User: The target is a short-chain dehydrogenase/reductase (SDR) from the Terrabacteria group: MGDGRAGAISVFTESLAAELAPLHITVNAIDPGATDSGWMSEEVKNALLPRFPMGRIGLPEDAARLIAFLASDDGQWITGEIIHSRGGF

The starting binder is a nanobody: QVQLQESGGGLVQAGGSLRLSCAASGSTSGIQAMGWYRQAPGKEREFVAGIRRSGRTLYADSVKGRFTISRDNDTVYLQMNSLKPEDTAVYYCAAAVRQSGSSSSVILYWGQGTQVTVSS

Computed backbone of the complex, before any changes:
């Protein structure tokens, strides 16, 4: 019988996190959702914008700030997680 | 950052085989593990197989004995044998990459996905 973690999106992240935790290395996945890295046309932006409750489309720096936080001393109790950084989308 | 490019997806008959490839490029020196996830329509994305830098592998129970993950430098392969219609999904390459900073952190990144369709 497989355990309840075998099909879940977090299985690889949790497994690696458990392996690396004794070395004080955290492991997390970030789902940034729809992000404008410079490829979005004005039509795409206008279609997506109403779906963002914070009133703007995500940018690469939104995820980059979270990554920096997770890599800092302040982020060291967070491991094995998949964090949706989507601005509420 | 790290960019992941999947290839090798396609249409195959049940019982057949496919081999997926994923090439990592960019800042690849920090890669600690690579692997594959899949997502069927209307379902959550699920883990398939992973391989550590050490060569240690991990497989979901549903694919053990049928799928084999391997790695050559920054390219990971998934050999899929004895394919079943239930293996139909978009397959995503994933890489766990160590970030720089005052503490150690590994972030999992995803590719764009490649479609695998297994017909009965």
């Amino acid at each position: 019988m497989g355990d309840g973690r075998a099909g879940a999106i977090s299985v690889f992240t949790e497994s690696l996190a458990a392996e690396l935790a004794p070395l004080h290395i955290t492991v997390n996945a970030i789902d940034p959702g729809a992000t404008d890295s410079g490829w979005m046309s004005e039509e795409v932006k206008n279609a997506l914008l109403p779906r963002f409750p914070m009133g703007r489309i995500g940018l690469p720096e939104d995820a980059a700030r979270l990554i920096a936080f997770l890599a800092s001393d302040d982020g060291q109790w967070i491991t094995g997680e998949i964090i949706h950084s989507r601005g509420g989308f | 950052q790290v960019q992941l490019q999947e290839s090798g997806g396609g249409l195959v008959q049940a019982g057949g085989s496919l081999r997926l490839s994923c090439a990592a490029s960019g800042s690849t020196s920090g890669i600690q593990a690579m692997g594959w996830y899949r997502q069927a329509p209307g379902k959550e994305r699920e883990f398939v197989a992973g391989i550590r830098r050490s060569g240690r592998t991990l497989y979901a129970d549903s694919v053990k004995g049928r799928f084999t993950i391997s790695r050559d430098n920054d390219t990971v392969y998934l050999q899929m044998n004895s394919l079943k219609p239930e293996d139909t999904a978009v397959y995503y390459c994933a890489a766990a990459v160590r970030q720089s900073g005052s503490s150690s952190s590994v972030i999992l990144y995803w590719g764009q996905g490649t479609q695998v369709t297994v017909s009965s």

Where do they meet?

Expert: The binder's CDR3 loop pairs its backbone with the target strand around Thr26 and Asn28. Its framework and other loops cover a neighbouring target helix carrying Phe12, Ser15 and Glu19. Numbering is sequential along each chain. All structures and binding effects here are computed predictions, not measurements.

User: What does Arg98Lys + Tyr109Thr do?

Expert: In CDR3, Arg98 grazes target Ile25 and Tyr109 grazes target Ile67. The mutant is predicted to be tolerated, with no real change, so the starting design remains the current lead. Neither new residue holds a contact, and binder Ser103 loses its hydrogen bond to target Asp73.

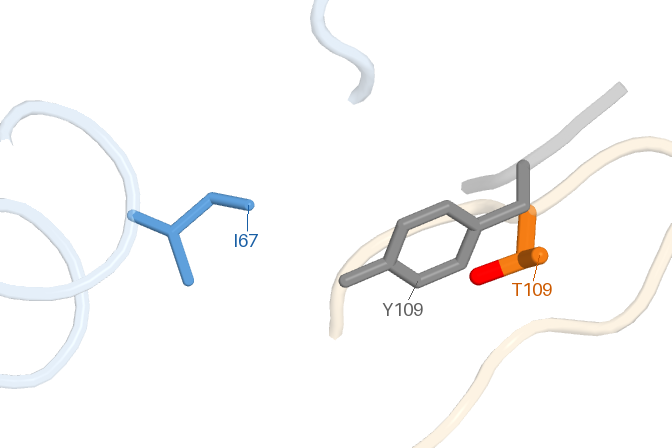
Tyr109Thr beside target Ile67, with the old side chain gray, the new one orange and the target blue. These views use one predicted model apiece and draw its polar contacts as dashes; the description keeps to bonds found in a majority of the models.

User: And Ser29Phe?

Expert: Ser29, in CDR1, has no lasting target contact. This edit is also predicted to be tolerated, but is not kept. Phe29 finds no partner either, and binder Ser103 lets go of target Ala71, Asp73 and Gln76, suggesting those contacts matter little.

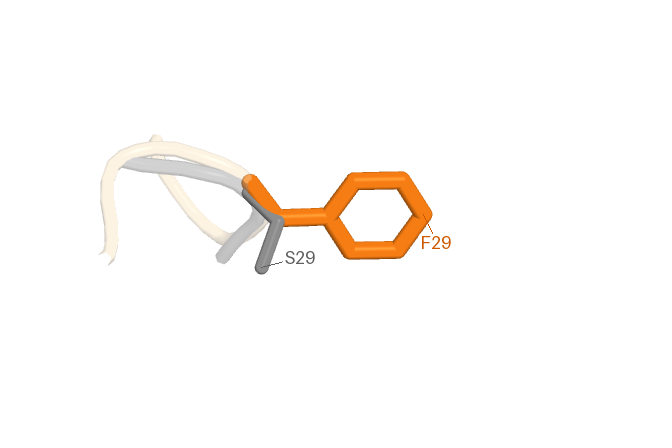
Ser29Phe, with no target residue near enough to show.

User: What about Leu58Gly?

Expert: Leu58, in CDR2, brushes target Ser15. Removing its side chain is predicted to be damaging. Gly58 holds no contact, and packing is lost between binder Ala33 and target Phe12, and between binder Phe47 and target Val11. A side chain here may support its neighbours against the helix.

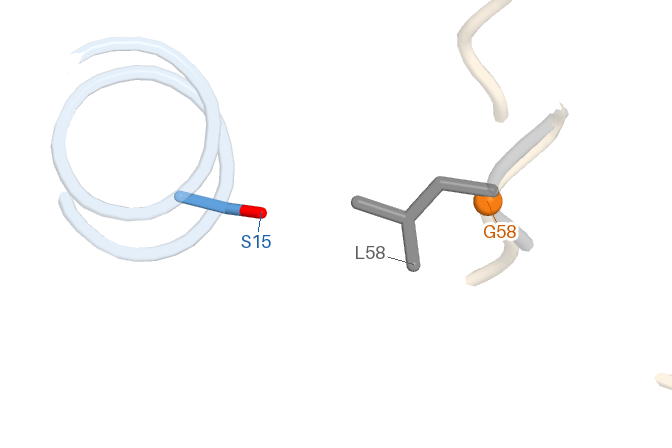
Leu58Gly beside target Ser15.

User: How does Gly50Tyr + Ser104Gly fare?

Expert: Gly50, in CDR2, just reaches target Phe12. Ser104, in CDR3, rests against target Ile25 and hydrogen-bonds with Thr26. The pair is predicted to be damaging, and no reliable pose emerges. Tyrosine might crowd the helix, or glycine might loosen the strand.

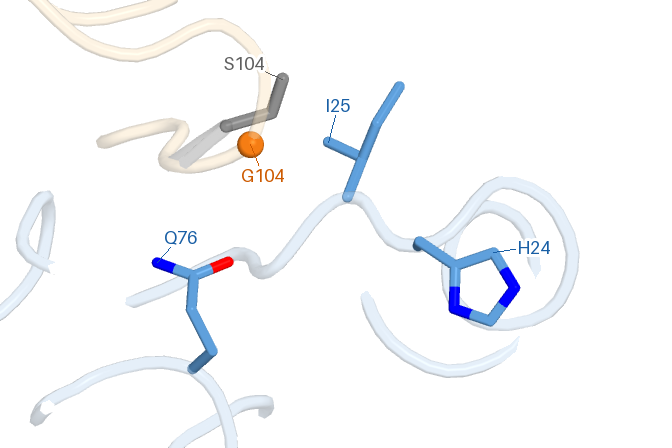
Ser104Gly with target His24, Ile25 and Gln76.

User: What happens with Val106Gln?

Expert: Val106, in CDR3, forms backbone hydrogen bonds with target Thr26 and Asn28 and leans on Val27. Glutamine is predicted to be damaging. The binder's placement becomes uncertain, perhaps because a flexible polar side chain suits this hydrophobic spot less than strand-favoring valine.

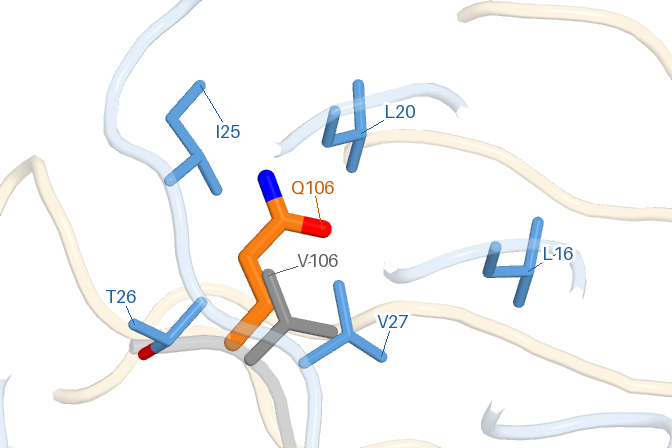
Val106Gln with target Leu16, Leu20, Ile25, Thr26 and Val27.

User: And Arg52Thr?

Expert: Arg52, in CDR2, forms a salt bridge with target Glu19, hydrogen-bonds to Ser15 and lies against Leu16. The edit is predicted to be damaging and leaves no dependable pose. Short, neutral threonine presumably cannot replace arginine's reach and charge.

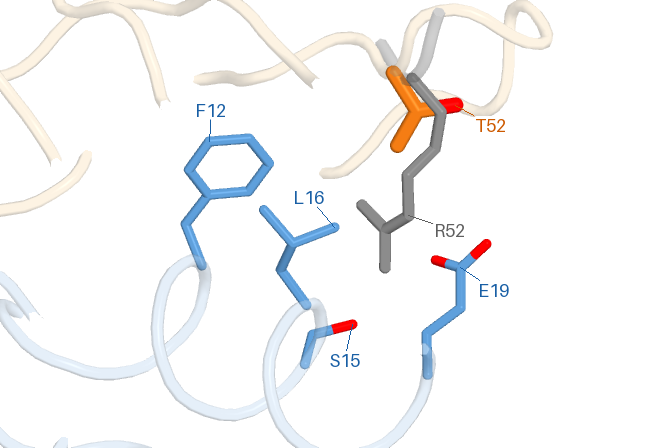
Arg52Thr with target Phe12, Ser15, Leu16 and Glu19.

User: What does Leu108Asn do?

Expert: Leu108, in CDR3, nestles against target Phe12 and Ala29 and pairs its backbone with Asn28. Asparagine is predicted to be severely damaging. Its contacts cannot be assigned with confidence, but burying a polar amide in this greasy patch is probably costly.

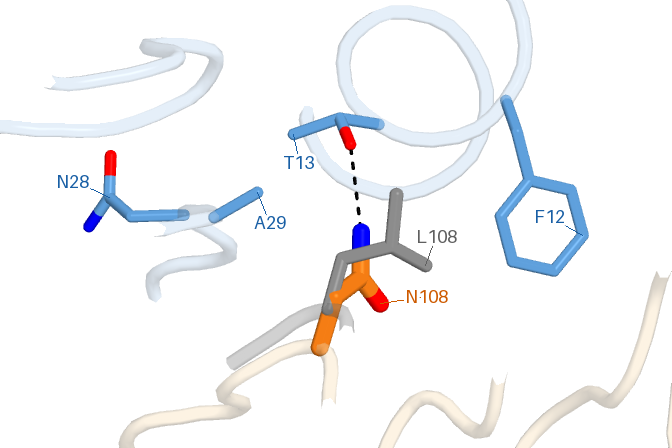
Leu108Asn with target Phe12, Thr13, Asn28 and Ala29.

User: How about Arg98Leu + Leu108Asp?

Expert: Arg98 skims target Ile25, while Leu108 sits against target Phe12 and Ala29. Together the edits are predicted to be highly damaging, with no trustworthy pose. A buried charge at 108 is the likely problem, given the asparagine result, though Arg98Leu may contribute.

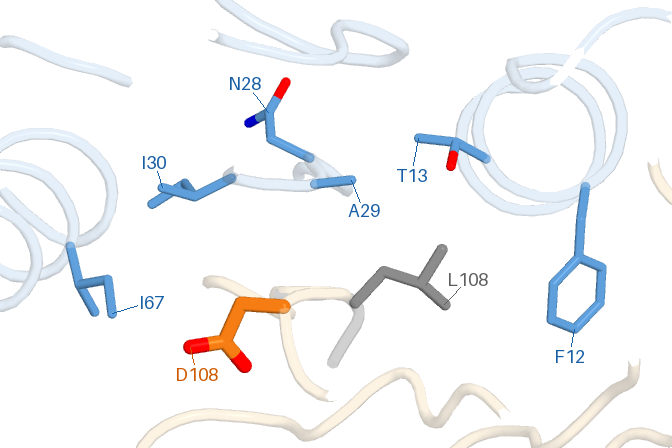
Leu108Asp laid onto the earlier design's pose, with target Phe12, Thr13, Asn28, Ala29, Ile30 and Ile67.

User: And Arg52Tyr + Leu58Tyr?

Expert: Arg52 engages target Ser15, Leu16 and Glu19, and Leu58 lightly touches that same serine. This mutant is predicted to be damaging and cannot be placed reliably. Losing the salt bridge could explain it, as could crowding by two rings.

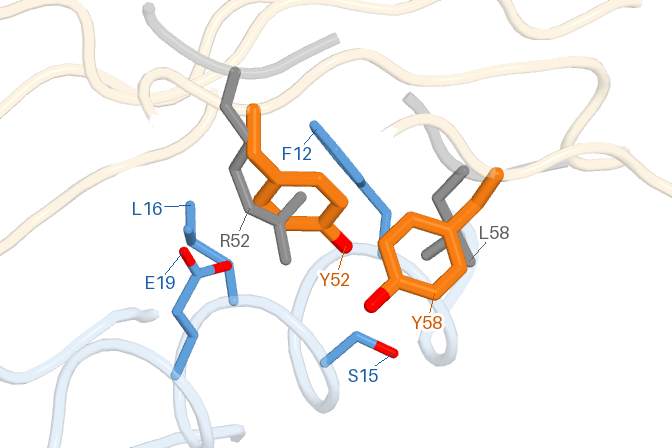
Arg52Tyr + Leu58Tyr with target Phe12, Ser15, Leu16 and Glu19.

User: What about Ser104Lys?

Expert: Ser104 touches target Ile25 and bonds through its backbone to Thr26. Lysine is predicted to be advantageous, and this mutant becomes the current lead. Lys104 keeps those contacts and adds packing against target His24, although binder Ser103 releases target Ala71, Asp73 and Gln76. The long side chain may cover the target loop while its charged tip stays in water.

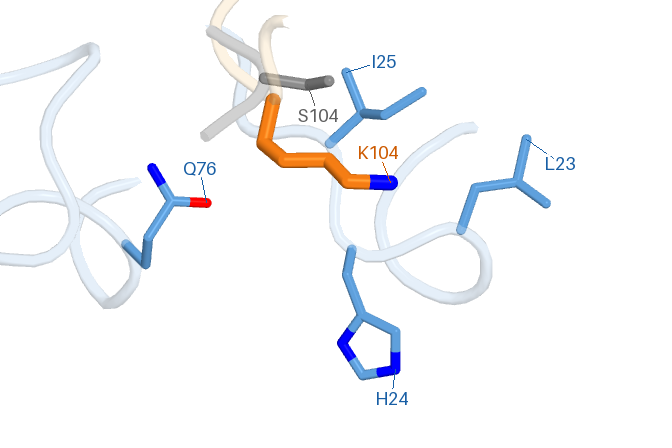
Ser104Lys with target Leu23, His24, Ile25 and Gln76.

User: How does Tyr109Phe fare?

Expert: In the current lead, Tyr109 rests on target Ile67. Dropping its hydroxyl is predicted to be advantageous, so the edit is carried forward with Ser104Lys. Phe109 has no stable contact itself, but binder Leu108 gains a backbone hydrogen bond with target Ile30. The benefit may come from longer strand pairing.

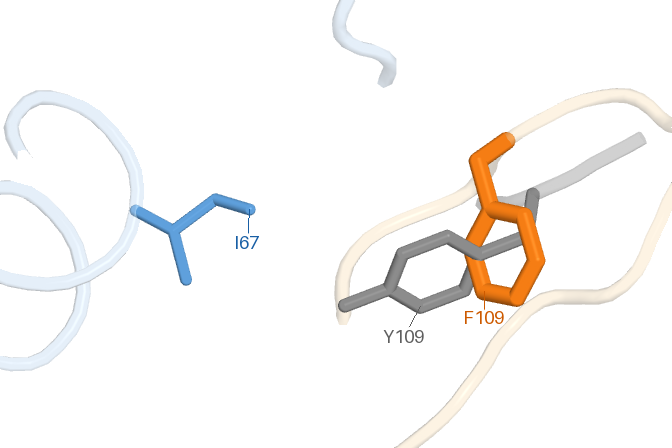
Tyr109Phe beside target Ile67.

User: What happens with Gly50Lys + Arg56Tyr?

Expert: Both CDR2 residues make only glancing contact, Gly50 with target Phe12 and Arg56 with target Glu19. The combination is predicted to be severely damaging. Neither replacement holds a contact, and the binder shifts: its Ala33 leaves target Phe12 and its Tyr37 leaves target Ile9, while its Arg45 meets target Ala8. Position 50 may lack room for bulk, though neither large residue appears there as a lone edit.

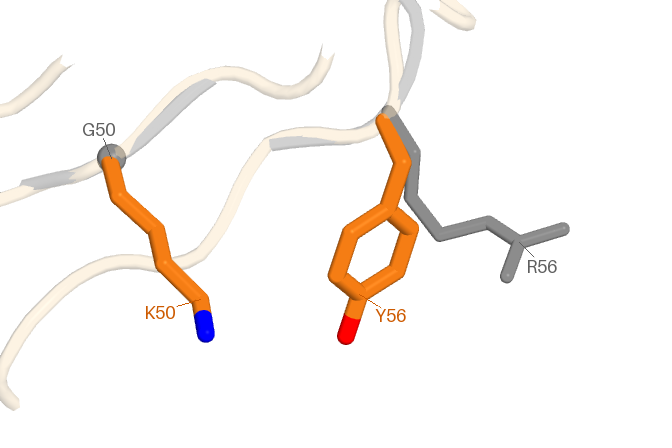
Gly50Lys + Arg56Tyr, with the old binder laid onto the new pose and no target residue near enough to show.

User: And Ser29Phe + Leu58Asp?

Expert: Ser29 still has no steady partner, while Leu58 now lies against target Phe12. The pair is predicted to be advantageous, and both edits join the current lead. Phe29 stays unengaged and Asp58 keeps the Phe12 contact. Binder Arg52 loses a hydrogen bond to the backbone of target Ser15 and its packing against Glu19. These contacts do not explain the gain. Ser29Phe alone is neutral in the starting design, which tentatively points to Leu58Asp.

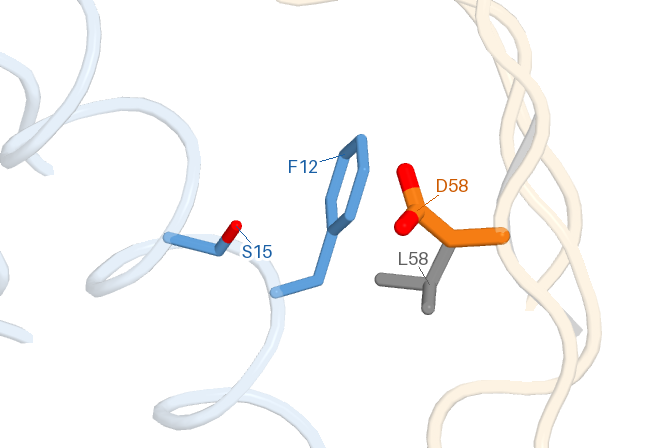
Leu58Asp with target Phe12 and Ser15.

User: What does Lys104Leu do?

Expert: Lys104 lies along target His24 and Ile25, with its backbone bonded to Thr26. Leucine is predicted to be damaging. The backbone bonds survive, but the packing goes. This position may prefer a long, charged side chain to a purely hydrophobic one.

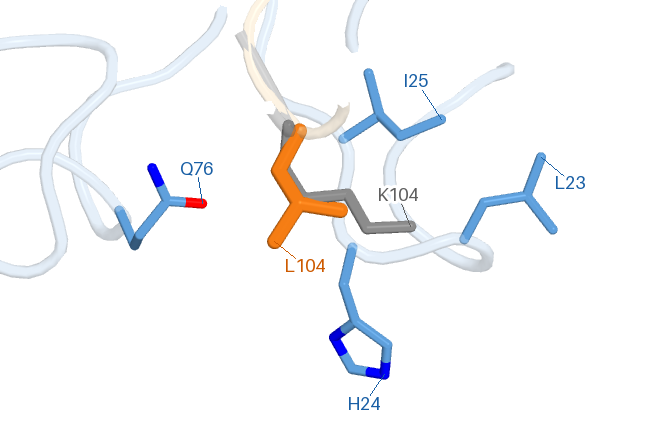
Lys104Leu with target Leu23, His24, Ile25 and Gln76.

User: And Ser102Leu + Lys104Leu?

Expert: Ser102, in CDR3, has no persistent contact, while Lys104 meets target His24, Ile25 and Thr26. This mutant too is predicted to be damaging. Leu102 gains nothing, yet here Leu104 retains lysine's contacts. Lost packing therefore cannot be the whole explanation, and the charged tip may matter.

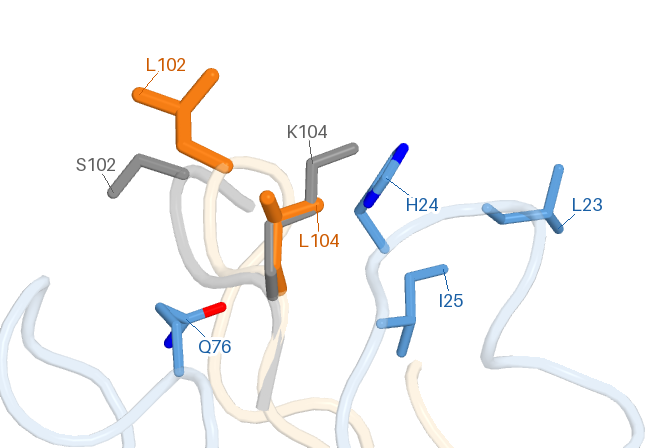
Ser102Leu + Lys104Leu with target Leu23, His24, Ile25 and Gln76.

User: How about Lys104Gln + Ile107Leu?

Expert: Lys104 covers target His24 and Ile25, and Ile107, also in CDR3, presses against target Ile30 and Ile67. The result is predicted to be highly damaging. Gln104 loses His24, while Leu107 keeps both partners and adds target Asn28. Binder Leu108 loses its backbone bond with target Ile30, and binder Trp110 leaves target Asp31. Leucine's different branching may fray the strand pairing, but either edit could be responsible.

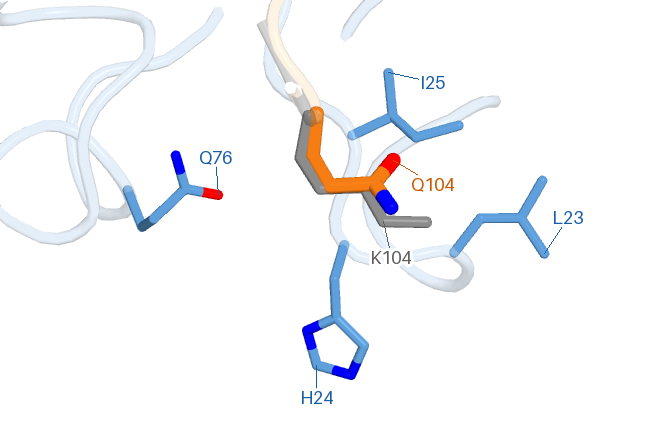
Lys104Gln with target Leu23, His24, Ile25 and Gln76.

User: What happens with Leu108Lys?

Expert: Leu108 contacts target Phe12 and Ala29, with backbone bonds to Asn28 and Ile30. Lysine here is predicted to be severely damaging. It keeps those bonds and Ala29 and adds a hydrogen bond to target Thr13, but loses Phe12. Binder Lys104 also slips off target His24 and Ile25. The new bond probably cannot repay the lost hydrophobic packing and the burial of a charge.

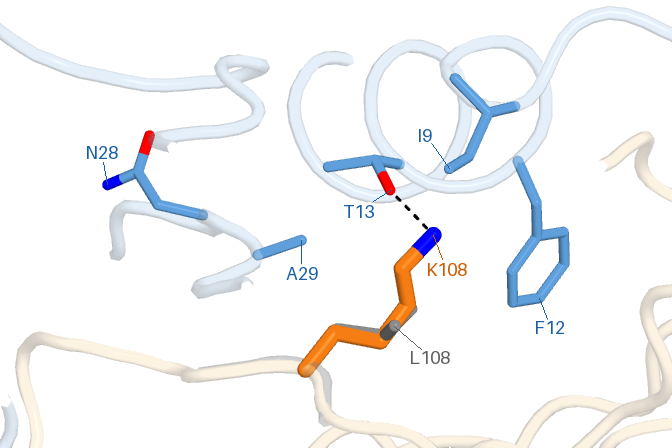
Leu108Lys with target Ile9, Phe12, Thr13, Asn28 and Ala29.

User: And Ile107Ser?

Expert: Ile107 sits against target Ile30 and Ile67. The edit is predicted to be strongly damaging. Ser107 only grazes target Asn28 and Ile67, binder Leu108 loses its bond with target Ile30, and binder Lys104 trades target His24 and Ile25 for Gln76. Serine seems too small and polar to anchor the strand.

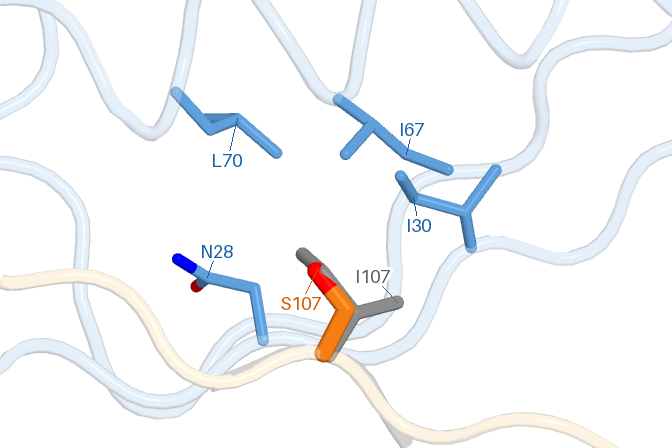
Ile107Ser with target Asn28, Ile30, Ile67 and Leu70.

User: Which design is best overall?

Expert: It carries Ser29Phe + Leu58Asp + Ser104Lys + Tyr109Phe: QVQLQESGGGLVQAGGSLRLSCAASGSTFGIQAMGWYRQAPGKEREFVAGIRRSGRTDYADSVKGRFTISRDNDTVYLQMNSLKPEDTAVYYCAAAVRQSGSSKSVILFWGQGTQVTVSS

Together these edits are predicted to be highly advantageous over the start, and the modelled interface is moderately confident.

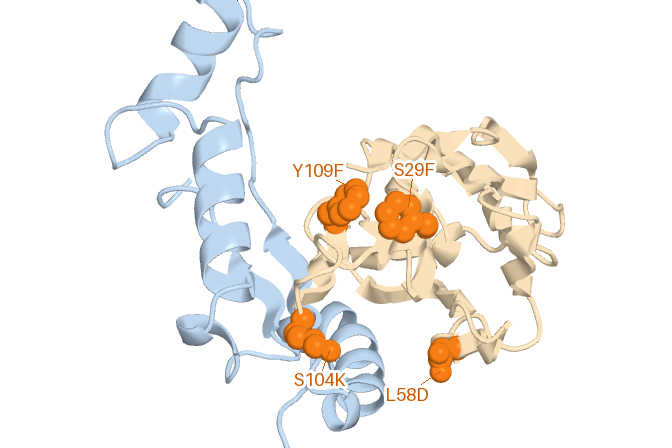
The final complex, with the target pale blue, the binder pale orange and the changed side chains as orange spheres.

User: What does this target want from a binder?

Expert: The predictions favor a CDR3 strand whose backbone pairs with target Thr26, Asn28 and Ile30, anchored by hydrophobic side chains: binder Val106 on target Val27, Ile107 on target Ile30 and Ile67, and Leu108 on target Phe12 and Ala29. Flanking these, they favor lysine at binder position 104 and phenylalanine over tyrosine at 109.

Along the helix, they favor binder Arg52 paired with target Glu19, and binder Ala33, Phe47 and Asp58 around target Phe12, although the aspartate's benefit appears only alongside Ser29Phe.

They argue against polar or charged residues at binder positions 106 to 108, replacing Arg52, glycine at 58, leucine at 104 and, less certainly, bulk at 50.